The target was a redoxin domain-containing protein from Bacillales, and the sequence used may represent a single domain of it. The site addressed by the binder, an antibody Fv, spanned helices, strands and loops, and mixed hydrophobic side chains with charged ones.

Target sequence: MKLKETMPEFKGATGWLNRKVRKDDLTNITIVHFWSVSCSLCKELLPKLYTIAKNYEIDLVAVHMPRQPDDEALATVKEAVRQFDIREAVFLDHNKYLTDIYNPRFVPAYYIFDKQQQLRHMQVAGSMRLIENKIQYLLRESK

Starting Fv: VH: QVQLVQSGAEVKKPGASVKVSCKAFGYTFTDSVIHWVRQAPGQGLEWVGWIDPALGITNYAQKFQGRVTMTRDTSISTAYMELSRLRSDDTAVYYCARDNNFLTSLDIWGQGTMVTVSS VL: DIQMTQSPSSVSASVGDRVTIACRASESVYWLLNWYQQRPGKAPQLLIYAASKLQSGVPSRFSGSGSGTDFTLTINSLQPEDFATYYCQQDYSEELTFGGGTKLEIK

Modelled complex:
Amino acid sequence: MKLKETMPEFKGATGWLNRKVRKDDLTNITIVHFWSVSCSLCKELLPKLYTIAKNYEIDLVAVHMPRQPDDEALATVKEAVRQFDIREAVFLDHNKYLTDIYNPRFVPAYYIFDKQQQLRHMQVAGSMRLIENKIQYLLRESK
Amino acid sequence: QVQLVQSGAEVKKPGASVKVSCKAFGYTFTDSVIHWVRQAPGQGLEWVGWIDPALGITNYAQKFQGRVTMTRDTSISTAYMELSRLRSDDTAVYYCARDNNFLTSLDIWGQGTMVTVSS
Amino acid sequence: DIQMTQSPSSVSASVGDRVTIACRASESVYWLLNWYQQRPGKAPQLLIYAASKLQSGVPSRFSGSGSGTDFTLTINSLQPEDFATYYCQQDYSEELTFGGGTKLEIK
Repeated sequence: MKLKETMPEFKGATGWLNRKVRKDDLTNITIVHFWSVSCSLCKELLPKLYTIAKNYEIDLVAVHMPRQPDDEALATVKEAVRQFDIREAVFLDHNKYLTDIYNPRFVPAYYIFDKQQQLRHMQVAGSMRLIENKIQYLLRESK
Repeated sequence: QVQLVQSGAEVKKPGASVKVSCKAFGYTFTDSVIHWVRQAPGQGLEWVGWIDPALGITNYAQKFQGRVTMTRDTSISTAYMELSRLRSDDTAVYYCARDNNFLTSLDIWGQGTMVTVSS
Repeated sequence: DIQMTQSPSSVSASVGDRVTIACRASESVYWLLNWYQQRPGKAPQLLIYAASKLQSGVPSRFSGSGSGTDFTLTINSLQPEDFATYYCQQDYSEELTFGGGTKLEIK
């Protein structure tokens, strides 16, 4: 994806965990984040992402992107969601529909959309402070 | 073409301050973090800090906390680094570099600004 | 902060040689490791990002490997333009750090 592109529709999920969302349900600044059960860095950074989400009124959508065949095991993904206390909607992207549109080359990857659902920031791993900066900027812009 | 163009060389006395500029071309200035990295003569690279041009939020290396100030002017796509209370061991080439946030790397570097501090 | 240790600090080699440069982090940086080349009198240039991915325009004789704490840069079939200083850099922590550099000199 490129900056200023509109958020894709949430189509082609092989399943959903926690809850299902539509694009029209997302009215705040939204982070769509890609993760995999086999990604140890994704696990490490999730609590930091949730600290940011707790401090600001933002919407989150988790996209599970398998990196290997064993990552597709639903029981394994469900257990990871439980262990990591992932509470937002989890889009299971085992057919790679969103993966092909977003083209995240690495996980974890973060895509920040403004309230008009335009892509304003994308980041692969990296500083959670940069994510927080971008959220603060977008919140100021929309006031 | 994406590039960063820095201000010219500076000669300063100990105790003075220096302000180096870094003008961005070929991309949206507020979309990427600008880092500052210095290199003393014959030495390695040392990270000074970064500025996010969108809000002017900064992160400084502990060594420079209290002596460095990074600012920007978004109307002219320019970042600045000011280093105060200069000492002879601040003599270095100072580089600005763009953080490619999607790839987590410093993909575009300025040409460098030599700052010489001598009595 | 995370300390980055490069070895060797310098190496002498001939055109056509294979050279391996090591970089060790004091704690895991996962895959968040970059390599830069700096020719004399020039700004650094990005060679490798994400431990192993070549930056656009970088010759395929350069390769990077490793994860966690131990990383290597390999240059196959050295060319005259490869005689430079090489730096690793971690981007995992909020305070970025570089290795001390490895100077590659003609033998």

One side of the site held Leu41, Glu44 and the loop residue Phe106. A strand running from Arg120 to Val124 led through a short loop to the other side, a helix bearing Arg129, Leu130, Asn133, Lys134 and Tyr137.

All structures and binding effects described here were computed, and none was measured. Binder residues carry the prefix H: or L: for the heavy or light chain, while target residues have no prefix. Numbering runs sequentially along each chain. Each mutant was made from, and compared with, the best design up to that point, called the baseline.

## Mutant 1: L:L32D

In the starting design, L:Leu32 of CDR-L1 rested against Leu41 and Ala125. With aspartate in its place, the mutant ranked far worse and was set aside.

No reliable binding geometry emerged, so new contacts could not be assigned. A carboxylate in this nonpolar spot would probably have had to shed water without gaining a polar partner in return.

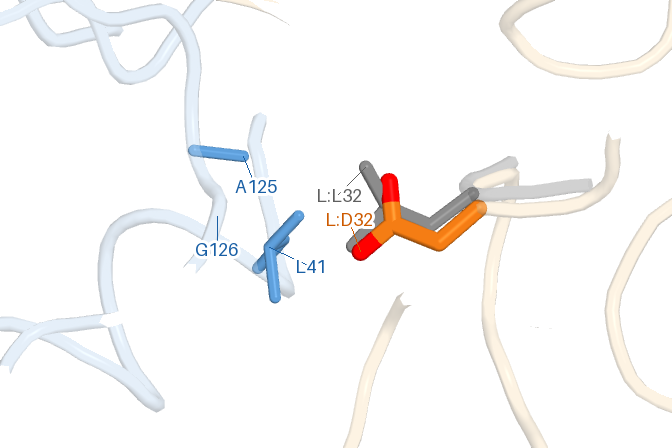
The L:L32D swap, laid onto the baseline pose near Leu41 and Ala125, with the old side chain in gray, the new one in orange and target residues in blue. In every panel, a dashed line is a polar contact in that particular model; the text goes by what most predictions agree on, which may be fewer bonds.

## Mutant 2: L:E94Q

L:Glu94 of CDR-L3 lay against Ser127 and Arg129, hydrogen bonding to the serine and to the arginine's backbone. The swap to glutamine kept its shape but removed its charge. This mutant underperformed in silico by a wide margin, and the baseline stood.

The Fv could not be placed on the target with confidence. Backbone NH groups at the start of a helix are good partners for a carboxylate, and a neutral amide was plausibly a poor substitute.

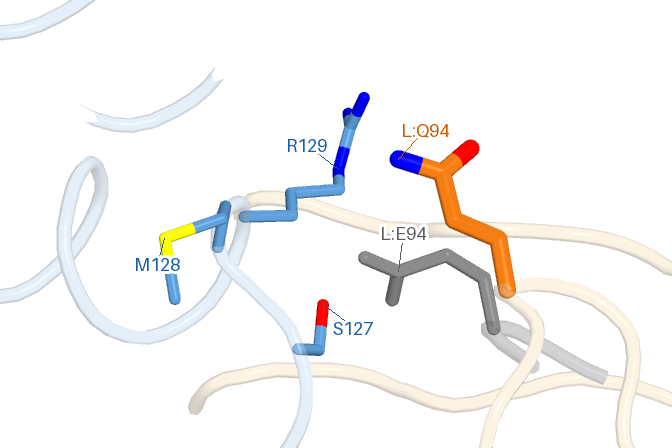
The L:E94Q swap beside Ser127, Met128 and Arg129.

## Mutant 3: H:N101L

H:Asn101 of CDR-H3 only grazed Leu130 and the strand from His121 to Val124. The leucine mutant was predicted to bind far more tightly, and it became the baseline.

H:Leu101 settled against Gln123, and its backbone formed a hydrogen bond with that of Val124. Elsewhere, H:Asp52 met Leu130, while L:Tyr49 gained a hydrogen bond to Arg105 and L:Tyr92 to Glu44. A better-fitting side chain may have drawn the loop onto the strand and helped to seat the whole Fv.

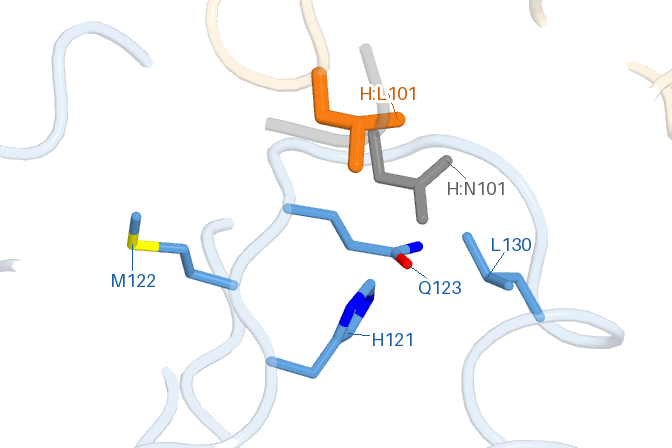
The H:N101L swap with His121, Met122, Gln123 and Leu130.

## Mutant 4: L:Y92R

Arginine replaced L:Tyr92 of CDR-L3, which touched Leu41 and Glu44 and hydrogen bonded to the latter. The ranking was essentially unchanged, and tyrosine was retained.

L:Arg92 formed a salt bridge with Glu44 but gave up the contact with Leu41. Arg129 meanwhile exchanged its hydrogen bond with the H:Thr58 backbone for one with H:Asn59. The ion pair apparently made up for what the tyrosine had supplied.

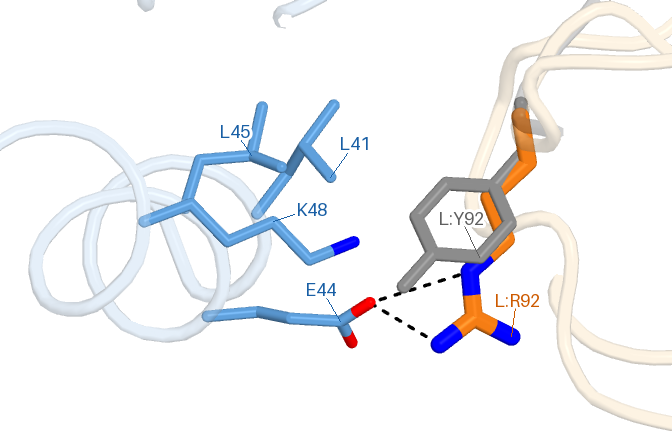
The L:Y92R swap near Leu41, Glu44, Leu45 and Lys48.

## Mutant 5: L:W31Y and L:E94T

This mutant put tyrosine at L:Trp31 of CDR-L1 and threonine at L:Glu94. The tryptophan had lain among Leu41, Phe106 and Val124, while the glutamate had hydrogen bonded to Ser127 and to the backbone of Met128 and Arg129. Together the swaps ranked far worse, and neither was kept.

The modelled complex was too uncertain to interpret. A smaller ring may have filled the hydrophobic patch less well, and threonine lacked the reach and charge of glutamate, but the effects of the two swaps could not be separated.

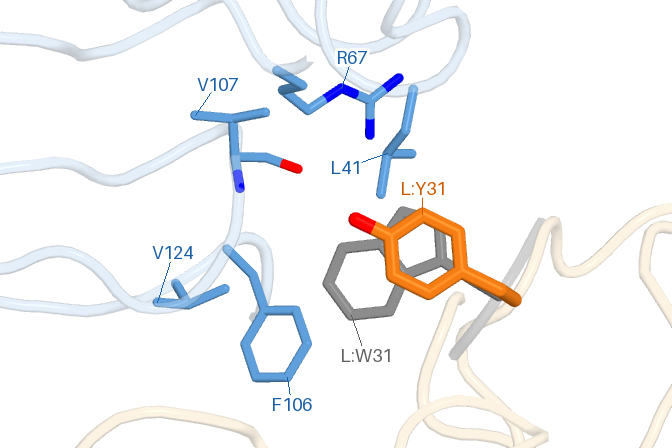
The L:W31Y swap, laid onto the baseline pose near Leu41, Phe106 and Val124.

## Mutant 6: L:Y92V

L:Tyr92, still in contact with Leu41 and bonded to Glu44, was next shortened to valine. Weaker binding was predicted, so the baseline remained.

L:Val92 made no consistent contact with the target. H:Asp52 also lost touch with Leu130, although H:Asn59 gained a hydrogen bond to Arg129. Unlike tyrosine or arginine, valine offered neither the length nor a polar group to engage Glu44, which probably accounted for the decline.

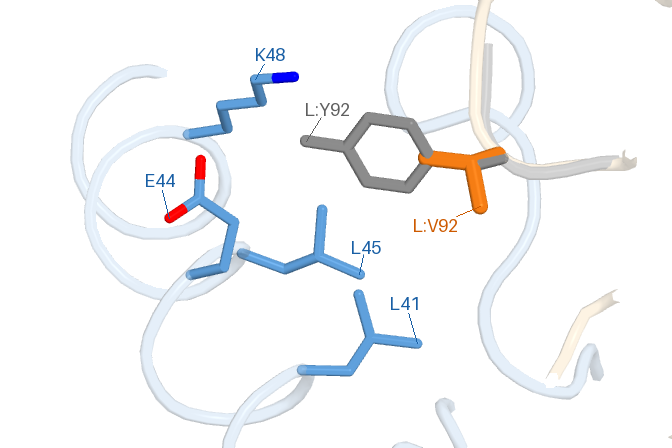
The L:Y92V swap near Leu41, Glu44, Leu45 and Lys48.

## Mutant 7: L:E94W

Tryptophan took the place of L:Glu94, the hydrogen-bonding partner of Ser127 and the adjoining backbone. The mutant heavily underperformed in silico and was dropped.

Again there was no dependable model of the complex. The bulky indole could not have accepted hydrogen bonds as the carboxylate did. Taken with the glutamine result, this suggested a need for negative charge at the start of the helix.

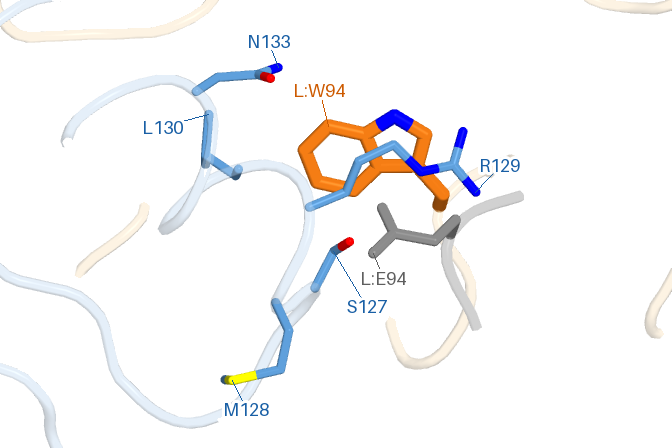
The L:E94W swap with Ser127 to Leu130 and Asn133.

## Mutant 8: H:A54E and H:L55N

Two neighbors in CDR-H2 changed together. H:Ala54, which scarcely reached Lys134, became glutamate, and H:Leu55, which leaned on Lys134 and Tyr137, became asparagine. The double mutant ranked better, and both swaps entered the baseline.

H:Glu54 formed salt bridges with Arg120 and Lys134 and lay against Tyr137. H:Asn55 kept only the contact with Tyr137. Pairing an acid with this basic patch was a plausible source of the gain, though neither swap was tested alone.

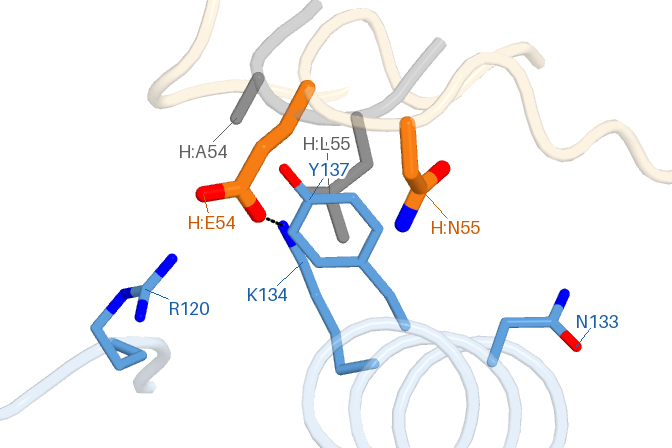
The H:A54E and H:L55N swaps with Arg120, Asn133, Lys134 and Tyr137.

## Mutant 9: L:Y30F

L:Tyr30 of CDR-L1 lay across Ser40, Leu41 and Glu44, and the swap to phenylalanine removed its hydroxyl. The mutant ranked about level with the baseline and was not adopted.

L:Phe30 touched the same residues, which implied that the ring did most of the work at this position.

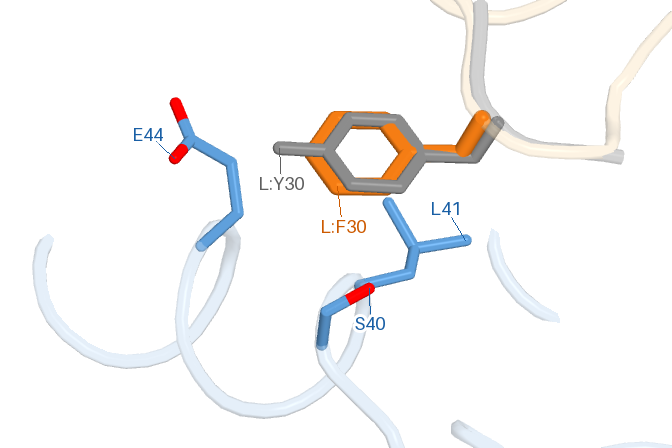
The L:Y30F swap beside Ser40, Leu41 and Glu44.

## Mutant 10: L:Y92W

Here tryptophan replaced L:Tyr92, whose ring met Leu41 and Glu44 and whose hydrogen bond went to Glu44. The mutant was predicted to bind far more weakly, and tyrosine stayed.

L:Trp92 touched Leu41, Glu44 and now Leu45, but the hydrogen bond was gone. As with valine, the missing polar link to Glu44 may have mattered, although the contacts alone did not explain why the loss was so large.

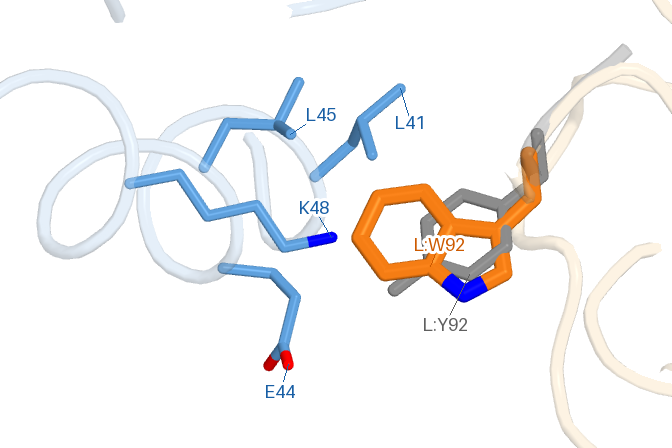
The L:Y92W swap near Leu41, Glu44, Leu45 and Lys48.

## Mutant 11: H:L101Y

H:Leu101 sat against Gln123 and Leu130, with its backbone bonded to that of Val124. Changing it to tyrosine gave a mutant that ranked worse and was not carried forward.

H:Tyr101 kept those side-chain contacts and added His121, but lost the backbone hydrogen bond. The larger ring probably held the loop out of alignment with the strand.

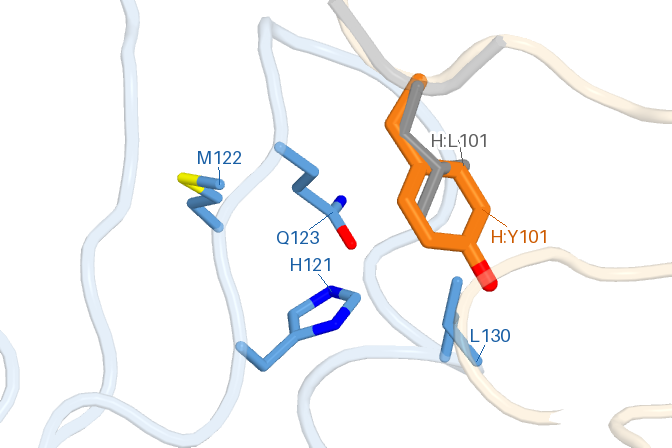
The H:L101Y swap with His121, Met122, Gln123 and Leu130.

## Mutant 12: H:F102Q

H:Phe102 of CDR-H3, in contact with Tyr111, Met122 and Val124, was exchanged for glutamine. The mutant outperformed the baseline in silico and replaced it.

H:Gln102 only brushed those residues, along with Arg105 and Phe106, so the contacts did not explain the gain. One possibility was that a slimmer, flexible side chain eased crowding beside the strand.

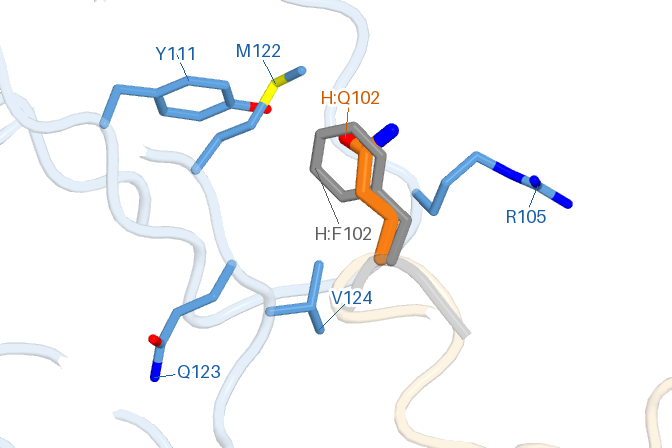
The H:F102Q swap with Arg105, Tyr111 and Met122 to Val124.

## Mutant 13: H:I57A

H:Ile57 of CDR-H2 rested on Asn133 and was trimmed to alanine. Tighter binding was predicted, and the swap was carried into the baseline.

H:Ala57 still touched Asn133, leaving no clear explanation in the contacts. A methyl group may simply have fitted beside this polar helix residue more easily than a branched hydrocarbon.

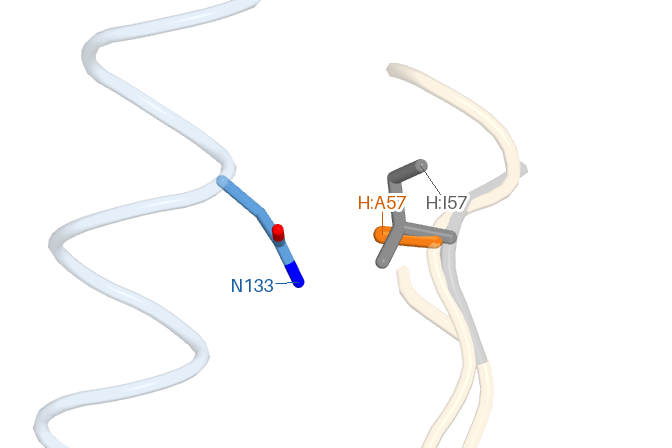
The H:I57A swap beside Asn133.

## Mutant 14: H:L101Q

Glutamine replaced H:Leu101, which still met Gln123 and Leu130 and shared a backbone hydrogen bond with Val124. Predicted binding was about the same, and leucine was kept.

H:Gln101 lost Leu130 but preserved the Gln123 contact and the backbone bond. Its neighbor H:Gln102, which in this baseline hydrogen bonded to the Met122 backbone, shifted to simple contact with that residue. Across the variants at H:101, the better rankings seemed to follow the bond to Val124 more than hydrophobicity.

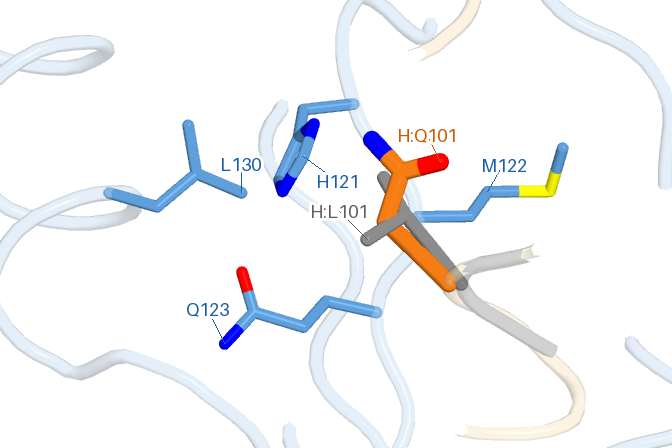
The H:L101Q swap with His121, Met122, Gln123 and Leu130.

## The resulting design

The best design overall was mutant 13, which ranked far better than the start and had a confidently predicted interface. It carried H:A54E, H:L55N, H:I57A, H:N101L and H:F102Q, with the light chain unchanged.

Final Fv: VH: QVQLVQSGAEVKKPGASVKVSCKAFGYTFTDSVIHWVRQAPGQGLEWVGWIDPENGATNYAQKFQGRVTMTRDTSISTAYMELSRLRSDDTAVYYCARDNLQLTSLDIWGQGTMVTVSS VL: DIQMTQSPSSVSASVGDRVTIACRASESVYWLLNWYQQRPGKAPQLLIYAASKLQSGVPSRFSGSGSGTDFTLTINSLQPEDFATYYCQQDYSEELTFGGGTKLEIK

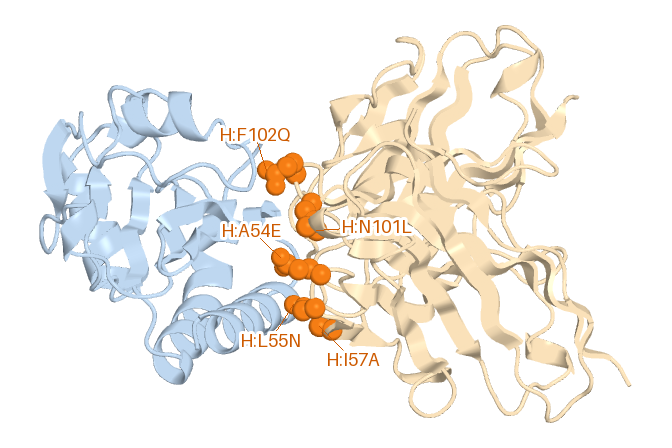
The final complex, with the target in pale blue, the binder in pale orange and the side chains that differ from the start as orange spheres.

On the light chain, the predictions favored nonpolar cover for Leu41, Phe106, Val124 and Ala125, supplied in part by L:Trp31 and L:Leu32, with either tyrosine or phenylalanine at L:30. They strongly favored glutamate at L:94, facing Ser127 and the backbone of Met128 and Arg129. At L:92 they preferred a long side chain that bonded to Glu44, as tyrosine and arginine did.

On the heavy chain, they favored leucine or glutamine at H:101, which allowed backbone pairing with Val124, along with glutamine at H:102 and a small residue at H:57. H:Glu54 and H:Asn55 were favored as a pair beside Arg120, Lys134 and Tyr137. H:Val33 and H:Trp50 covered Leu130 but were never varied.

The changes to avoid, according to the predictions, were an acid at L:32, loss of the carboxylate at L:94, valine or tryptophan at L:92, and the bulk of tyrosine at H:101 or phenylalanine at H:102. Overall, the modelled site favored well-placed hydrogen bonds and charges around its hydrophobic patch over larger side chains that merely touched more of the surface.